# Fitting a helical minibinder to a DUF1810 protein

How do you grip a surface that is part grease and part charge? On this bacterial DUF1810 domain-containing protein, the site mixes small and hydrophobic helical residues with polar groups and acidic loops. Our 77-residue minibinder must cover the nonpolar parts without stranding polar atoms away from water. All structures and binding effects here come from computation, not experiment.

Target sequence: MRSDGFDLERFVSAQADSYQRVLAELTGGKKQSHWMWYIFPQIAGLGRSDMAQRYAIQSLAEAVAYRQHPILGPRLLTCCGLVVAVEGKTALEILGSGIDVQKFQSSMTLFALTADGESVFSAALDNYFAGEADTQTLVLLRK

Starting binder: QSSRSSEEREAAEKRIRSLKRLRKSLKSDAIELILAAEEEGGGGDKKLNRRIEAYFKAIAIVRKQIRKLRKFLKRNQ

Here is the predicted structure of the unmutated complex.
Amino acid sequence: MRSDGFDLERFVSAQADSYQRVLAELTGGKKQSHWMWYIFPQIAGLGRSDMAQRYAIQSLAEAVAYRQHPILGPRLLTCCGLVVAVEGKTALEILGSGIDVQKFQSSMTLFALTADGESVFSAALDNYFAGEADTQTLVLLRK
Amino acid sequence: QSSRSSEEREAAEKRIRSLKRLRKSLKSDAIELILAAEEEGGGGDKKLNRRIEAYFKAIAIVRKQIRKLRKFLKRNQ
């Protein structure tokens, strides 16, 4: 699998040994290990760490390519769906920290823009953020 | 509160219980499809992925309906 002009393989490689753990944690309703950067990626310019920069999405075009990727697209949809399916918990209770809740909002804002109309990503924004997009993500995407 | 208001509250509570059962069933079905997709190489089958997406969209709708009914009950208690 290739994505010309984008290094999407960095995400596939990061998920290769961790994705089964991610599925188990989200099915159980609680994030317990460190994987936000490459499971719920966000637009470049929000994080300053090496991990945040390594797994930043550079543009809407890259986000579209990520969504269309035969491995990454379905995984993102599945992980988002599992979060939406958690009963009786806030995003903070599921994800464990305010930083990860902010990363999730930023990621769902980005990927909602790759869909025409309603999506599981916009449903996550509705469920956990009162339908509010991450304004910083929208500003960064206009560049 | 009126007898009409009491009937509306009772109907909302019954609907919430029904929607919770539906949500649980949809989640169970979605998890089964996720596990099947992983056995097939993690997302290569577009038909299976569309089915998974449909389940999560349905769960989101049910969750939204439950939230609306809970807001109604809170306002009318």
């Amino acid at each position: 699998m290739r994505s010309d002009g984008f290094d999407l393989e960095r995400f596939v490689s990061a998920q290769a040994d961790s994705y089964q753990r991610v599925l188990a944690e989200l099915t159980g309703g609680k994030k317990q290990s460190h994987w936000m950067w490459y499971i719920f990626p966000q637009i470049a310019g929000l994080g300053r760490s090496d991990m945040a920069q390594r797994y930043a999405i550079q543009s809407l075009a890259e986000a579209v390519a990520y969504r269309q990727h035969p491995i990454l697209g379905p995984r993102l949809l599945t992980c988002c769906g599992l979060v939406v399916a958690v009963e009786g918990k806030t995003a903070l209770e599921i994800l464990g920290s305010g930083i990860d809740v902010q990363k999730f909002q930023s990621s769902m804002t980005l990927f909602a823009l790759t869909a025409d109309g309603e999506s599981v990503f916009s449903a996550a924004l509705d469920n956990y953020f009162a339908g509010e997009a991450d304004t910083q993500t929208l500003v960064l995407l206009r560049k | 509160q009126s007898s009409r208001s009491s009937e509306e509250r009772e109907a909302a509570e019954k609907r919430i219980r029904s929607l919770k059962r539906l949500r649980k069933s949809l989640k169970s079905d979605a998890i089964e499809l996720i596990l099947a997709a992983e056995e097939e190489g993690g997302g290569g089958d577009k038909k299976l992925n569309r089915r998974i997406e449909a389940y999560f969209k349905a769960i989101a709708i049910v969750r939204k309906q439950i939230r609306k009914l809970r807001k109604f009950l809170k306002r009318n208690q």

Each mutant changes the binder and is compared with the best design so far, initially this starting sequence.

## 1. Leu35

Alanine goes in place of Leu35, a first-helix residue with no steady target contact. Is predicted binding stronger or weaker?

Result: Stronger, and the mutation is kept. Ala35 makes no steady contact either, so the contacts don't explain the gain.

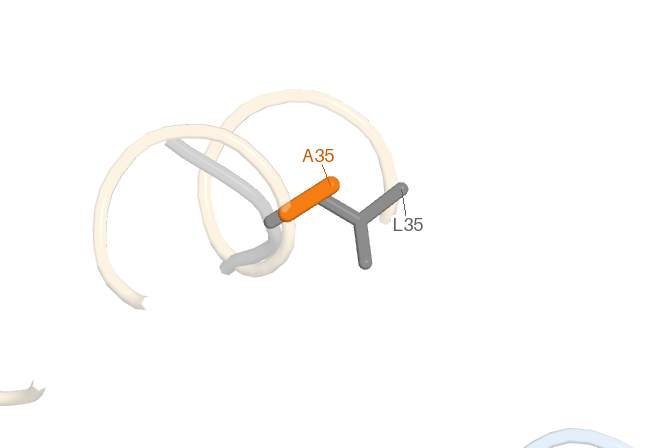
Leu35 to alanine, with no target residue close enough to draw; close-ups show old side chains in gray, new ones in orange and target residues in blue. Throughout, dashed lines are the polar contacts of just the one model drawn; the description keeps to bonds found in a majority of the models.

## 2. Ile31 and Glu38

Valine goes in place of Ile31, which touches target Thr27, and glycine in place of Glu38, which lies against target Tyr19 and Leu23 and hydrogen-bonds to Gln20. What happens to the modelled bound state?

Result: It is destabilised, and both mutations are dropped. Val31 keeps its contact, but Gly38 only grazes target Gln20. The lost hydrogen bond and glycine's poor helix propensity are plausible causes, though valine may contribute.

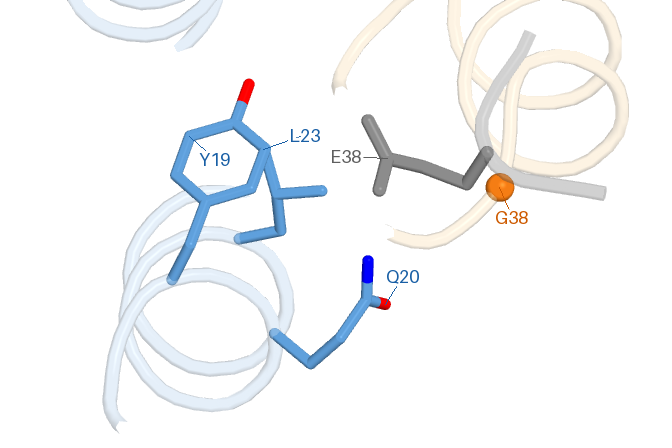
Glu38 to glycine, beside target Tyr19, Gln20 and Leu23.

## 3. Ile59

Phenylalanine goes in place of Ile59, which rests on target Ala85 from the second helix. How does predicted engagement change?

Result: It is about unchanged, so Ile59 stays. The ring reaches target Val84 as well as Ala85, to no apparent benefit.

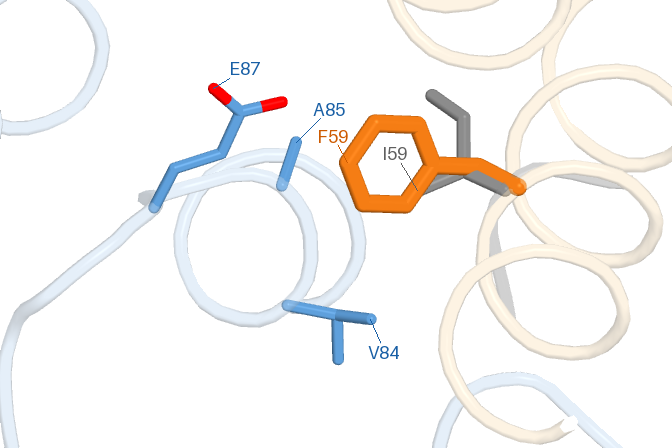
Ile59 to phenylalanine, near target Val84, Ala85 and Glu87.

## 4. Asn49 and Lys68

Glutamine goes in place of Asn49, which touches target Pro74, and glutamate in place of Lys68, which has no steady partner. Does this weaken the predicted interaction?

Result: No, it tightens, and both mutations carry forward. Gln49 still meets target Pro74, and Glu68 stays out of contact. Glutamine's longer reach or better helix propensity might help, but so might the charge reversal.

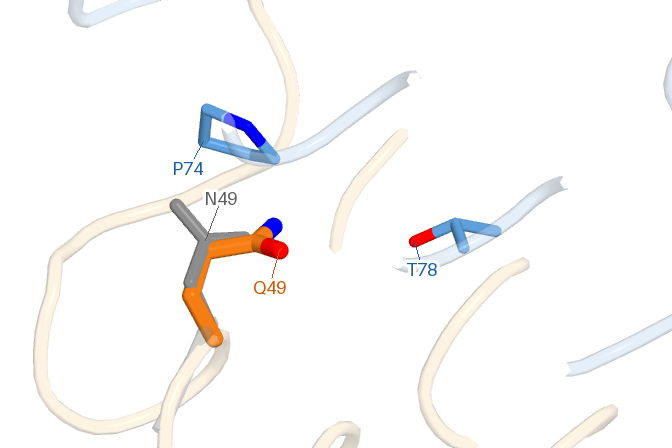
Asn49 to glutamine, near target Pro74 and Thr78.

## 5. Phe56

Threonine goes in place of Phe56, which covers target Gly81, Leu82, Ala85 and Val120. Stronger or weaker predicted binding?

Result: Far weaker, so Phe56 stays. The mutant has no reliably modelled position on the target. Glycine and alanine leave room on a helix face, which a broad ring can probably fill and a small polar side chain cannot.

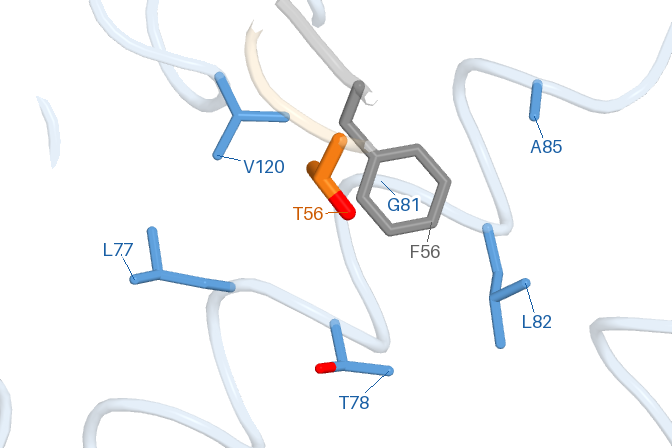
Phe56 to threonine, with target Gly81, Leu82, Ala85 and Val120.

## 6. Arg23 and Arg63

Alanine goes in place of Arg23, which forms a salt bridge with target Glu87. Isoleucine goes in place of Arg63, which touches target Val84 and Asn127 and hydrogen-bonds to Tyr128 and the Val84 backbone. How is the modelled bound state affected?

Result: It is stabilised, and both mutations are kept. Ala23 loses contact, while Ile63 settles against target Ala85 and Glu87. Binder Lys20 now touches that glutamate and Arg70 forms a salt bridge with it, perhaps compensating for Arg23. Binder Lys27 moves its hydrogen bond from the target's Ala85 backbone to the Thr27 backbone. Neither mutation can take sole credit.

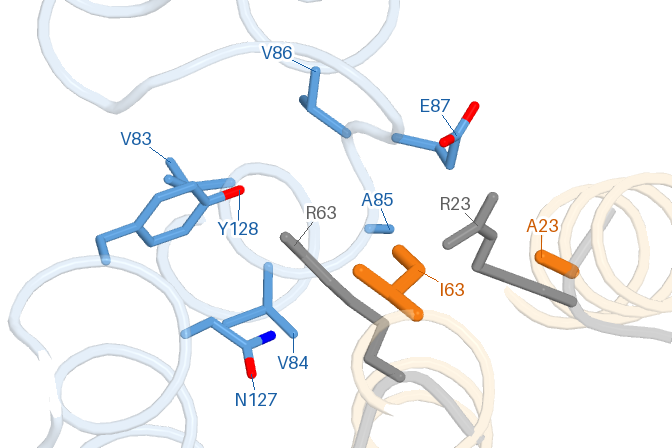
Arg63 to isoleucine and Arg23 to alanine, around target Val84, Ala85, Glu87, Asn127 and Tyr128.

## 7. Ile63

Threonine goes in place of Ile63, which lies against target Ala85 and Glu87. What does that do to predicted engagement?

Result: It weakens engagement, so Ile63 stays. Thr63 only brushes target Val84 and Asn127. Both side chains are beta-branched, suggesting that isoleucine's extra reach and nonpolar surface matter.

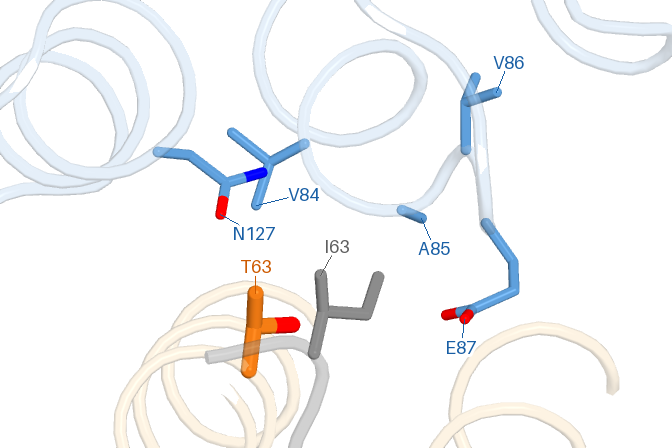
Ile63 to threonine, near target Val84, Ala85, Glu87 and Asn127.

## 8. Ser3 and Gln49

Lysine goes in place of Ser3, which has no steady contact, and methionine in place of Gln49, which touches target Pro74. Is the predicted interaction weakened?

Result: No, it is essentially unaffected, and neither mutation is kept. Lys3 finds no partner, and binder Phe56 loses target Val120. Met49 still touches the proline, so an amide seems unnecessary there.

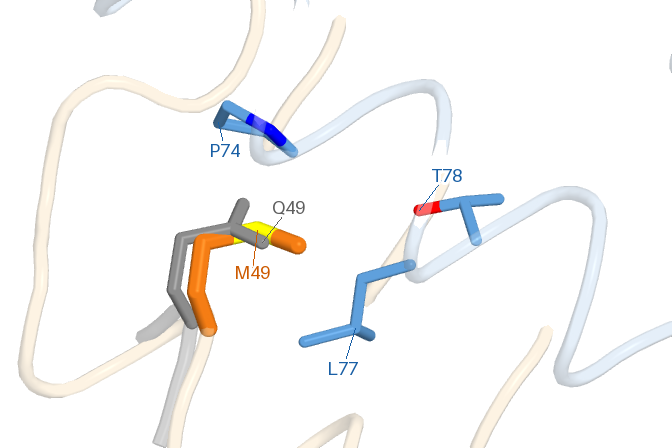
Gln49 to methionine, beside target Pro74, Leu77 and Thr78.

## 9. Lys57 and Ile63

Isoleucine goes in place of Lys57, which touches target Ser119, and threonine in place of Ile63, the partner of target Ala85 and Glu87. Is binding predicted to be stronger or weaker?

Result: Weaker, and both are dropped. Ile57 meets target Glu118 and Ser119, and Thr63 hydrogen-bonds to Asn127, but binder Glu38 loses target Tyr19 and Gln20. Thr63 alone was already unfavorable, and Ile57 does not rescue it.

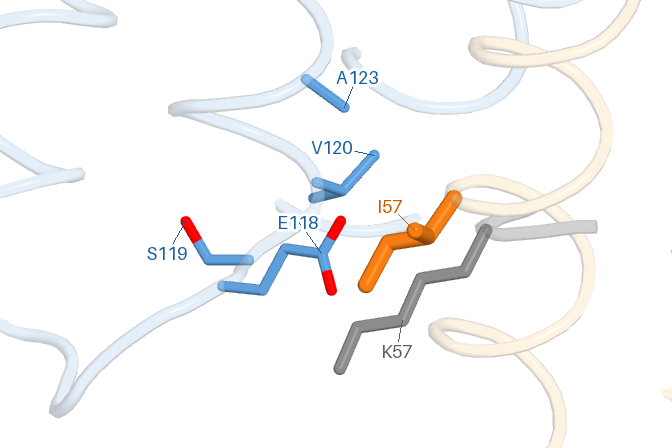
Lys57 to isoleucine, near target Glu118, Ser119 and Val120.

## 10. Lys27 and Arg67

Tyrosine goes in place of Lys27, which touches target Ala85 and hydrogen-bonds to the Thr27 backbone. Leucine goes in place of Arg67, which rests on target Asn127. How does the modelled bound state respond?

Result: It is greatly destabilised, with no dependable binding arrangement, and both are dropped. A rigid ring may not fit where lysine does, but losing Arg67 could also be responsible.

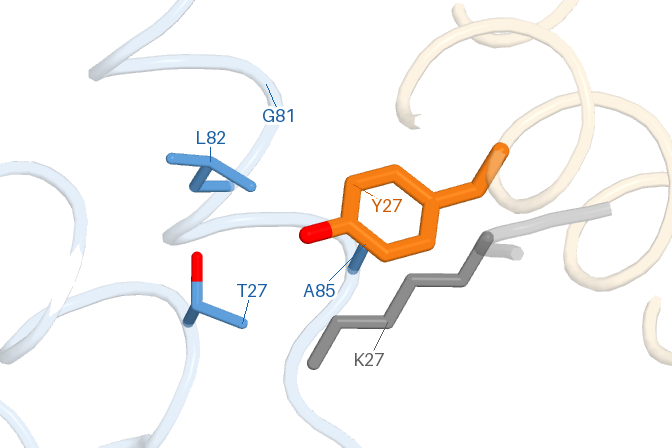
Lys27 to tyrosine, with target Thr27, Leu82 and Ala85.

## 11. Phe56 and Arg67

Isoleucine goes in place of Phe56, which spans target Gly81, Leu82, Ala85 and Val120, and alanine in place of Arg67, the neighbor of target Asn127. How would computed engagement change?

Result: It weakens sharply, and neither is kept. The binder shifts: Ile56 retains only target Gly81 and Val120, while Ala67 touches Asp126. Together with the threonine mutant, this suggests position 56 needs breadth as well as grease, though Ala67 may share the blame.

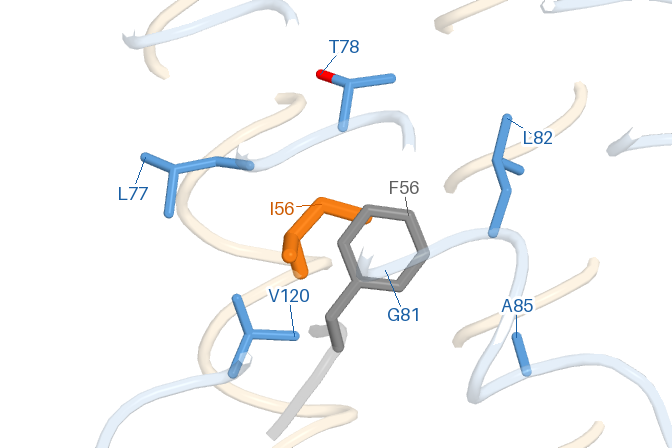
Phe56 to isoleucine, with target Gly81, Leu82, Ala85 and Val120.

## 12. Ile31 and Glu38

Threonine goes in place of Ile31, now only grazing target Thr27, and aspartate in place of Glu38, which touches target Tyr19 and hydrogen-bonds to Gln20. Does the predicted interaction weaken?

Result: Yes, greatly, and both are dropped. Thr31 has no steady contact, and Asp38 merely skims target Tyr19, Gln20 and Leu23. Aspartate keeps the charge but probably lacks the reach, although this mutant, like the glycine one, also changes Ile31.

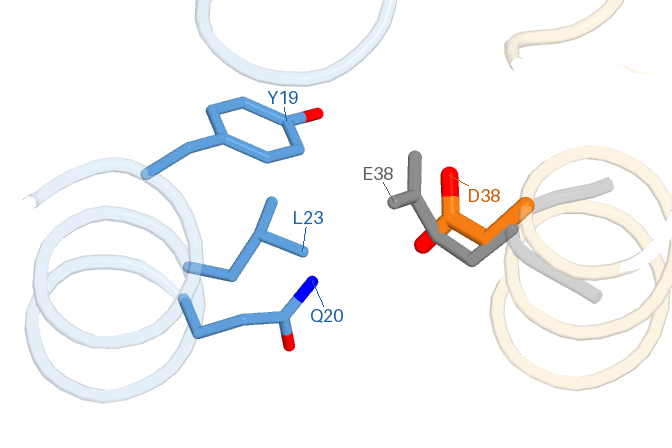
Glu38 to aspartate, beside target Tyr19, Gln20 and Leu23.

## 13. Lys27 and Ile63

Leucine goes in place of Lys27, which hydrogen-bonds to the target's Thr27 backbone, and lysine in place of Ile63, which touches target Glu87. Both old residues also meet target Ala85. Stronger or weaker predicted binding?

Result: Neither; it is about equal, and they are not kept. Leu27 still touches target Ala85, while Lys63 hydrogen-bonds to the backbone of Val84 and Val86. Either both mutations are tolerated or their effects cancel.

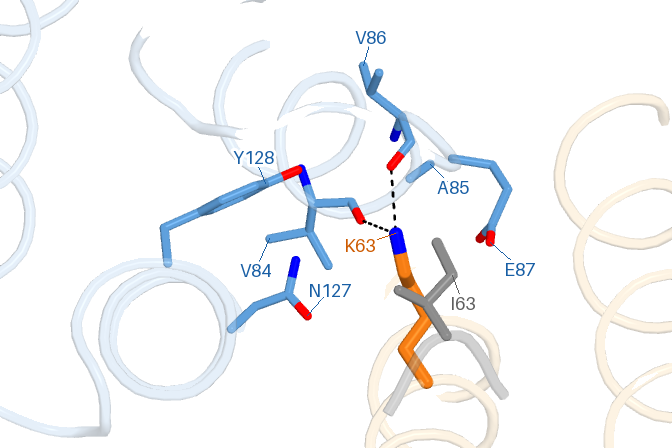
Ile63 to lysine, near target Val84, Ala85, Val86 and Glu87.

## 14. Ile63 and Lys64

Arginine goes in place of Ile63, which contacts target Ala85 and Glu87, and leucine in place of Lys64, which grazes target Asn127. What is the impact on the modelled bound state?

Result: It is destabilised, and both are dropped. Leu64 remains marginal. Arg63 hydrogen-bonds to target Tyr128 and the Val84 and Val86 backbone, but binder Lys20 and Arg70 lose target Glu87. The new bonds may not repay that loss.

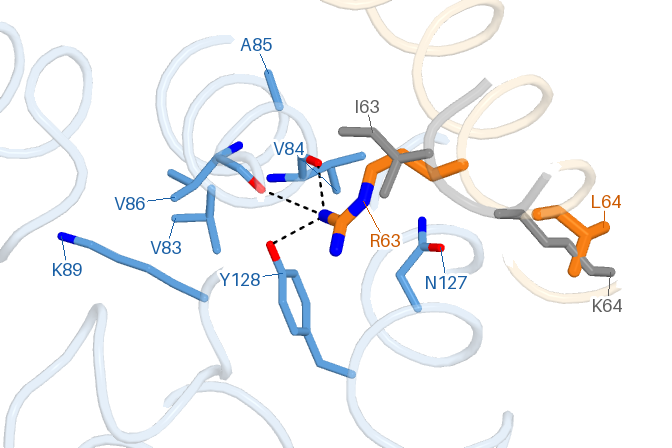
Ile63 to arginine and Lys64 to leucine, near target Val84, Val86, Asn127 and Tyr128.

## 15. Ile34 and Ala60

Valine goes in place of both Ile34, which touches target Thr78, and Ala60, which skims target Val84, Ala123 and Asn127. How does predicted engagement respond?

Result: It weakens greatly, and neither is kept. Val34 touches target Leu23 and Thr78, and Val60 presses on Val84 and Ala123. Binder Glu38 trades its target Gln20 hydrogen bond for an Arg75 salt bridge, and Phe56 loses target Val120. Shrinking one helix's contact while enlarging the other's may unsettle the fit.

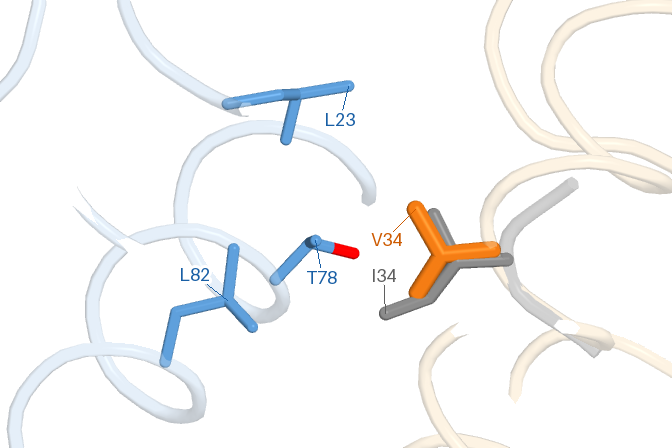
Ile34 to valine, with target Leu23, Thr78 and Leu82.

## 16. Lys27

Alanine goes in place of Lys27, which reaches target Ala85 and the Thr27 backbone. Does this weaken the predicted interaction?

Result: Yes, greatly, leaving no trustworthy placement, so Lys27 stays. Since the leucine-containing mutant held up, a long nonpolar stretch may matter more here than charge.

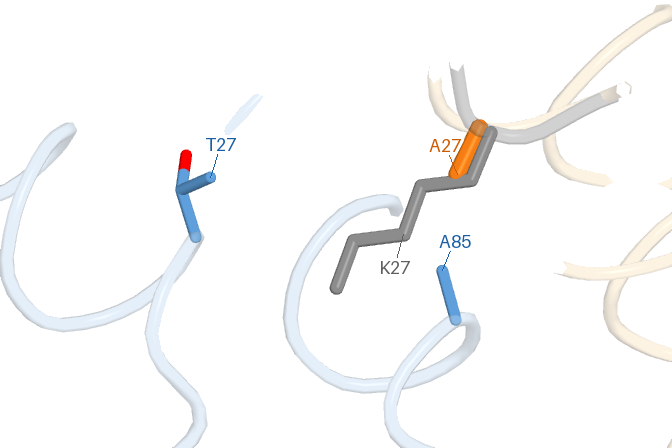
Lys27 to alanine, overlaid on the earlier design's pose beside target Thr27 and Ala85.

## 17. Ile59

Phenylalanine again goes in place of Ile59, still resting on target Ala85, but now in the updated binder. Is predicted binding stronger or weaker?

Result: Far weaker, so Ile59 stays. The ring again touches target Val84 and Ala85, but binder Lys20 loses target Glu87, Phe56 loses target Val120, and Lys27's hydrogen bond returns to the target's Ala85 backbone. With Ile63 one turn away, a once-neutral ring may now crowd the interface.

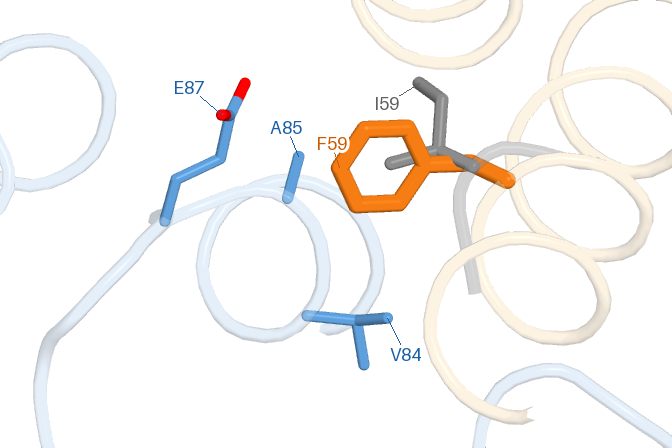
Ile59 to phenylalanine, near target Val84, Ala85 and Glu87.

## What this target wants

The best design overall is mutant 6, carrying Ala23, Ala35, Gln49, Ile63 and Glu68. Its interface is confidently modelled, and it is predicted to bind far better than the starting binder.

Final binder: QSSRSSEEREAAEKRIRSLKRLAKSLKSDAIELIAAAEEEGGGGDKKLQRRIEAYFKAIAIVIKQIRELRKFLKRNQ

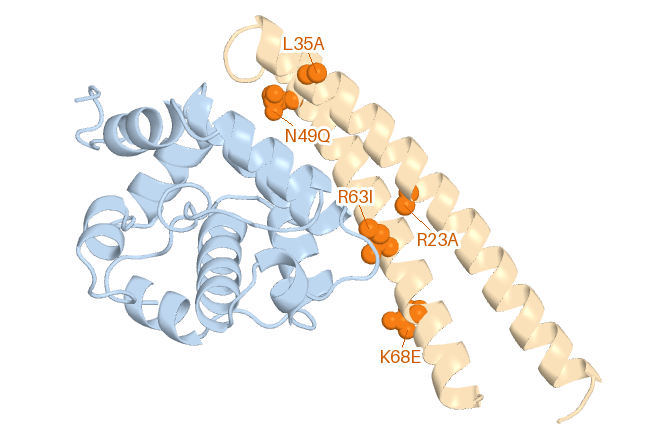
The final complex, with the target pale blue, the binder pale orange and side chains that differ from the start as orange spheres.

The predictions favor a nonpolar center: a broad ring at binder position 56 over target Gly81, Leu82, Ala85 and Val120, with Ile59, Ile63 and the long side chain of Lys27 gathered around target Ala85.

At the edges, they favor polar side chains with reach: Glu38 for target Gln20, Lys20 and Arg70 for target Glu87, and Arg67 for target Asn127. Glutamine or methionine at 49 suits target Pro74. These preferences are less certain, resting on paired mutations or modelled contacts alone.

They argue against shrinking binder positions 27 or 56, threonine at 63, and a ring at 59 in the final design. More tentatively, avoid shortening Ile31, Ile34 or Glu38, or enlarging Ala60.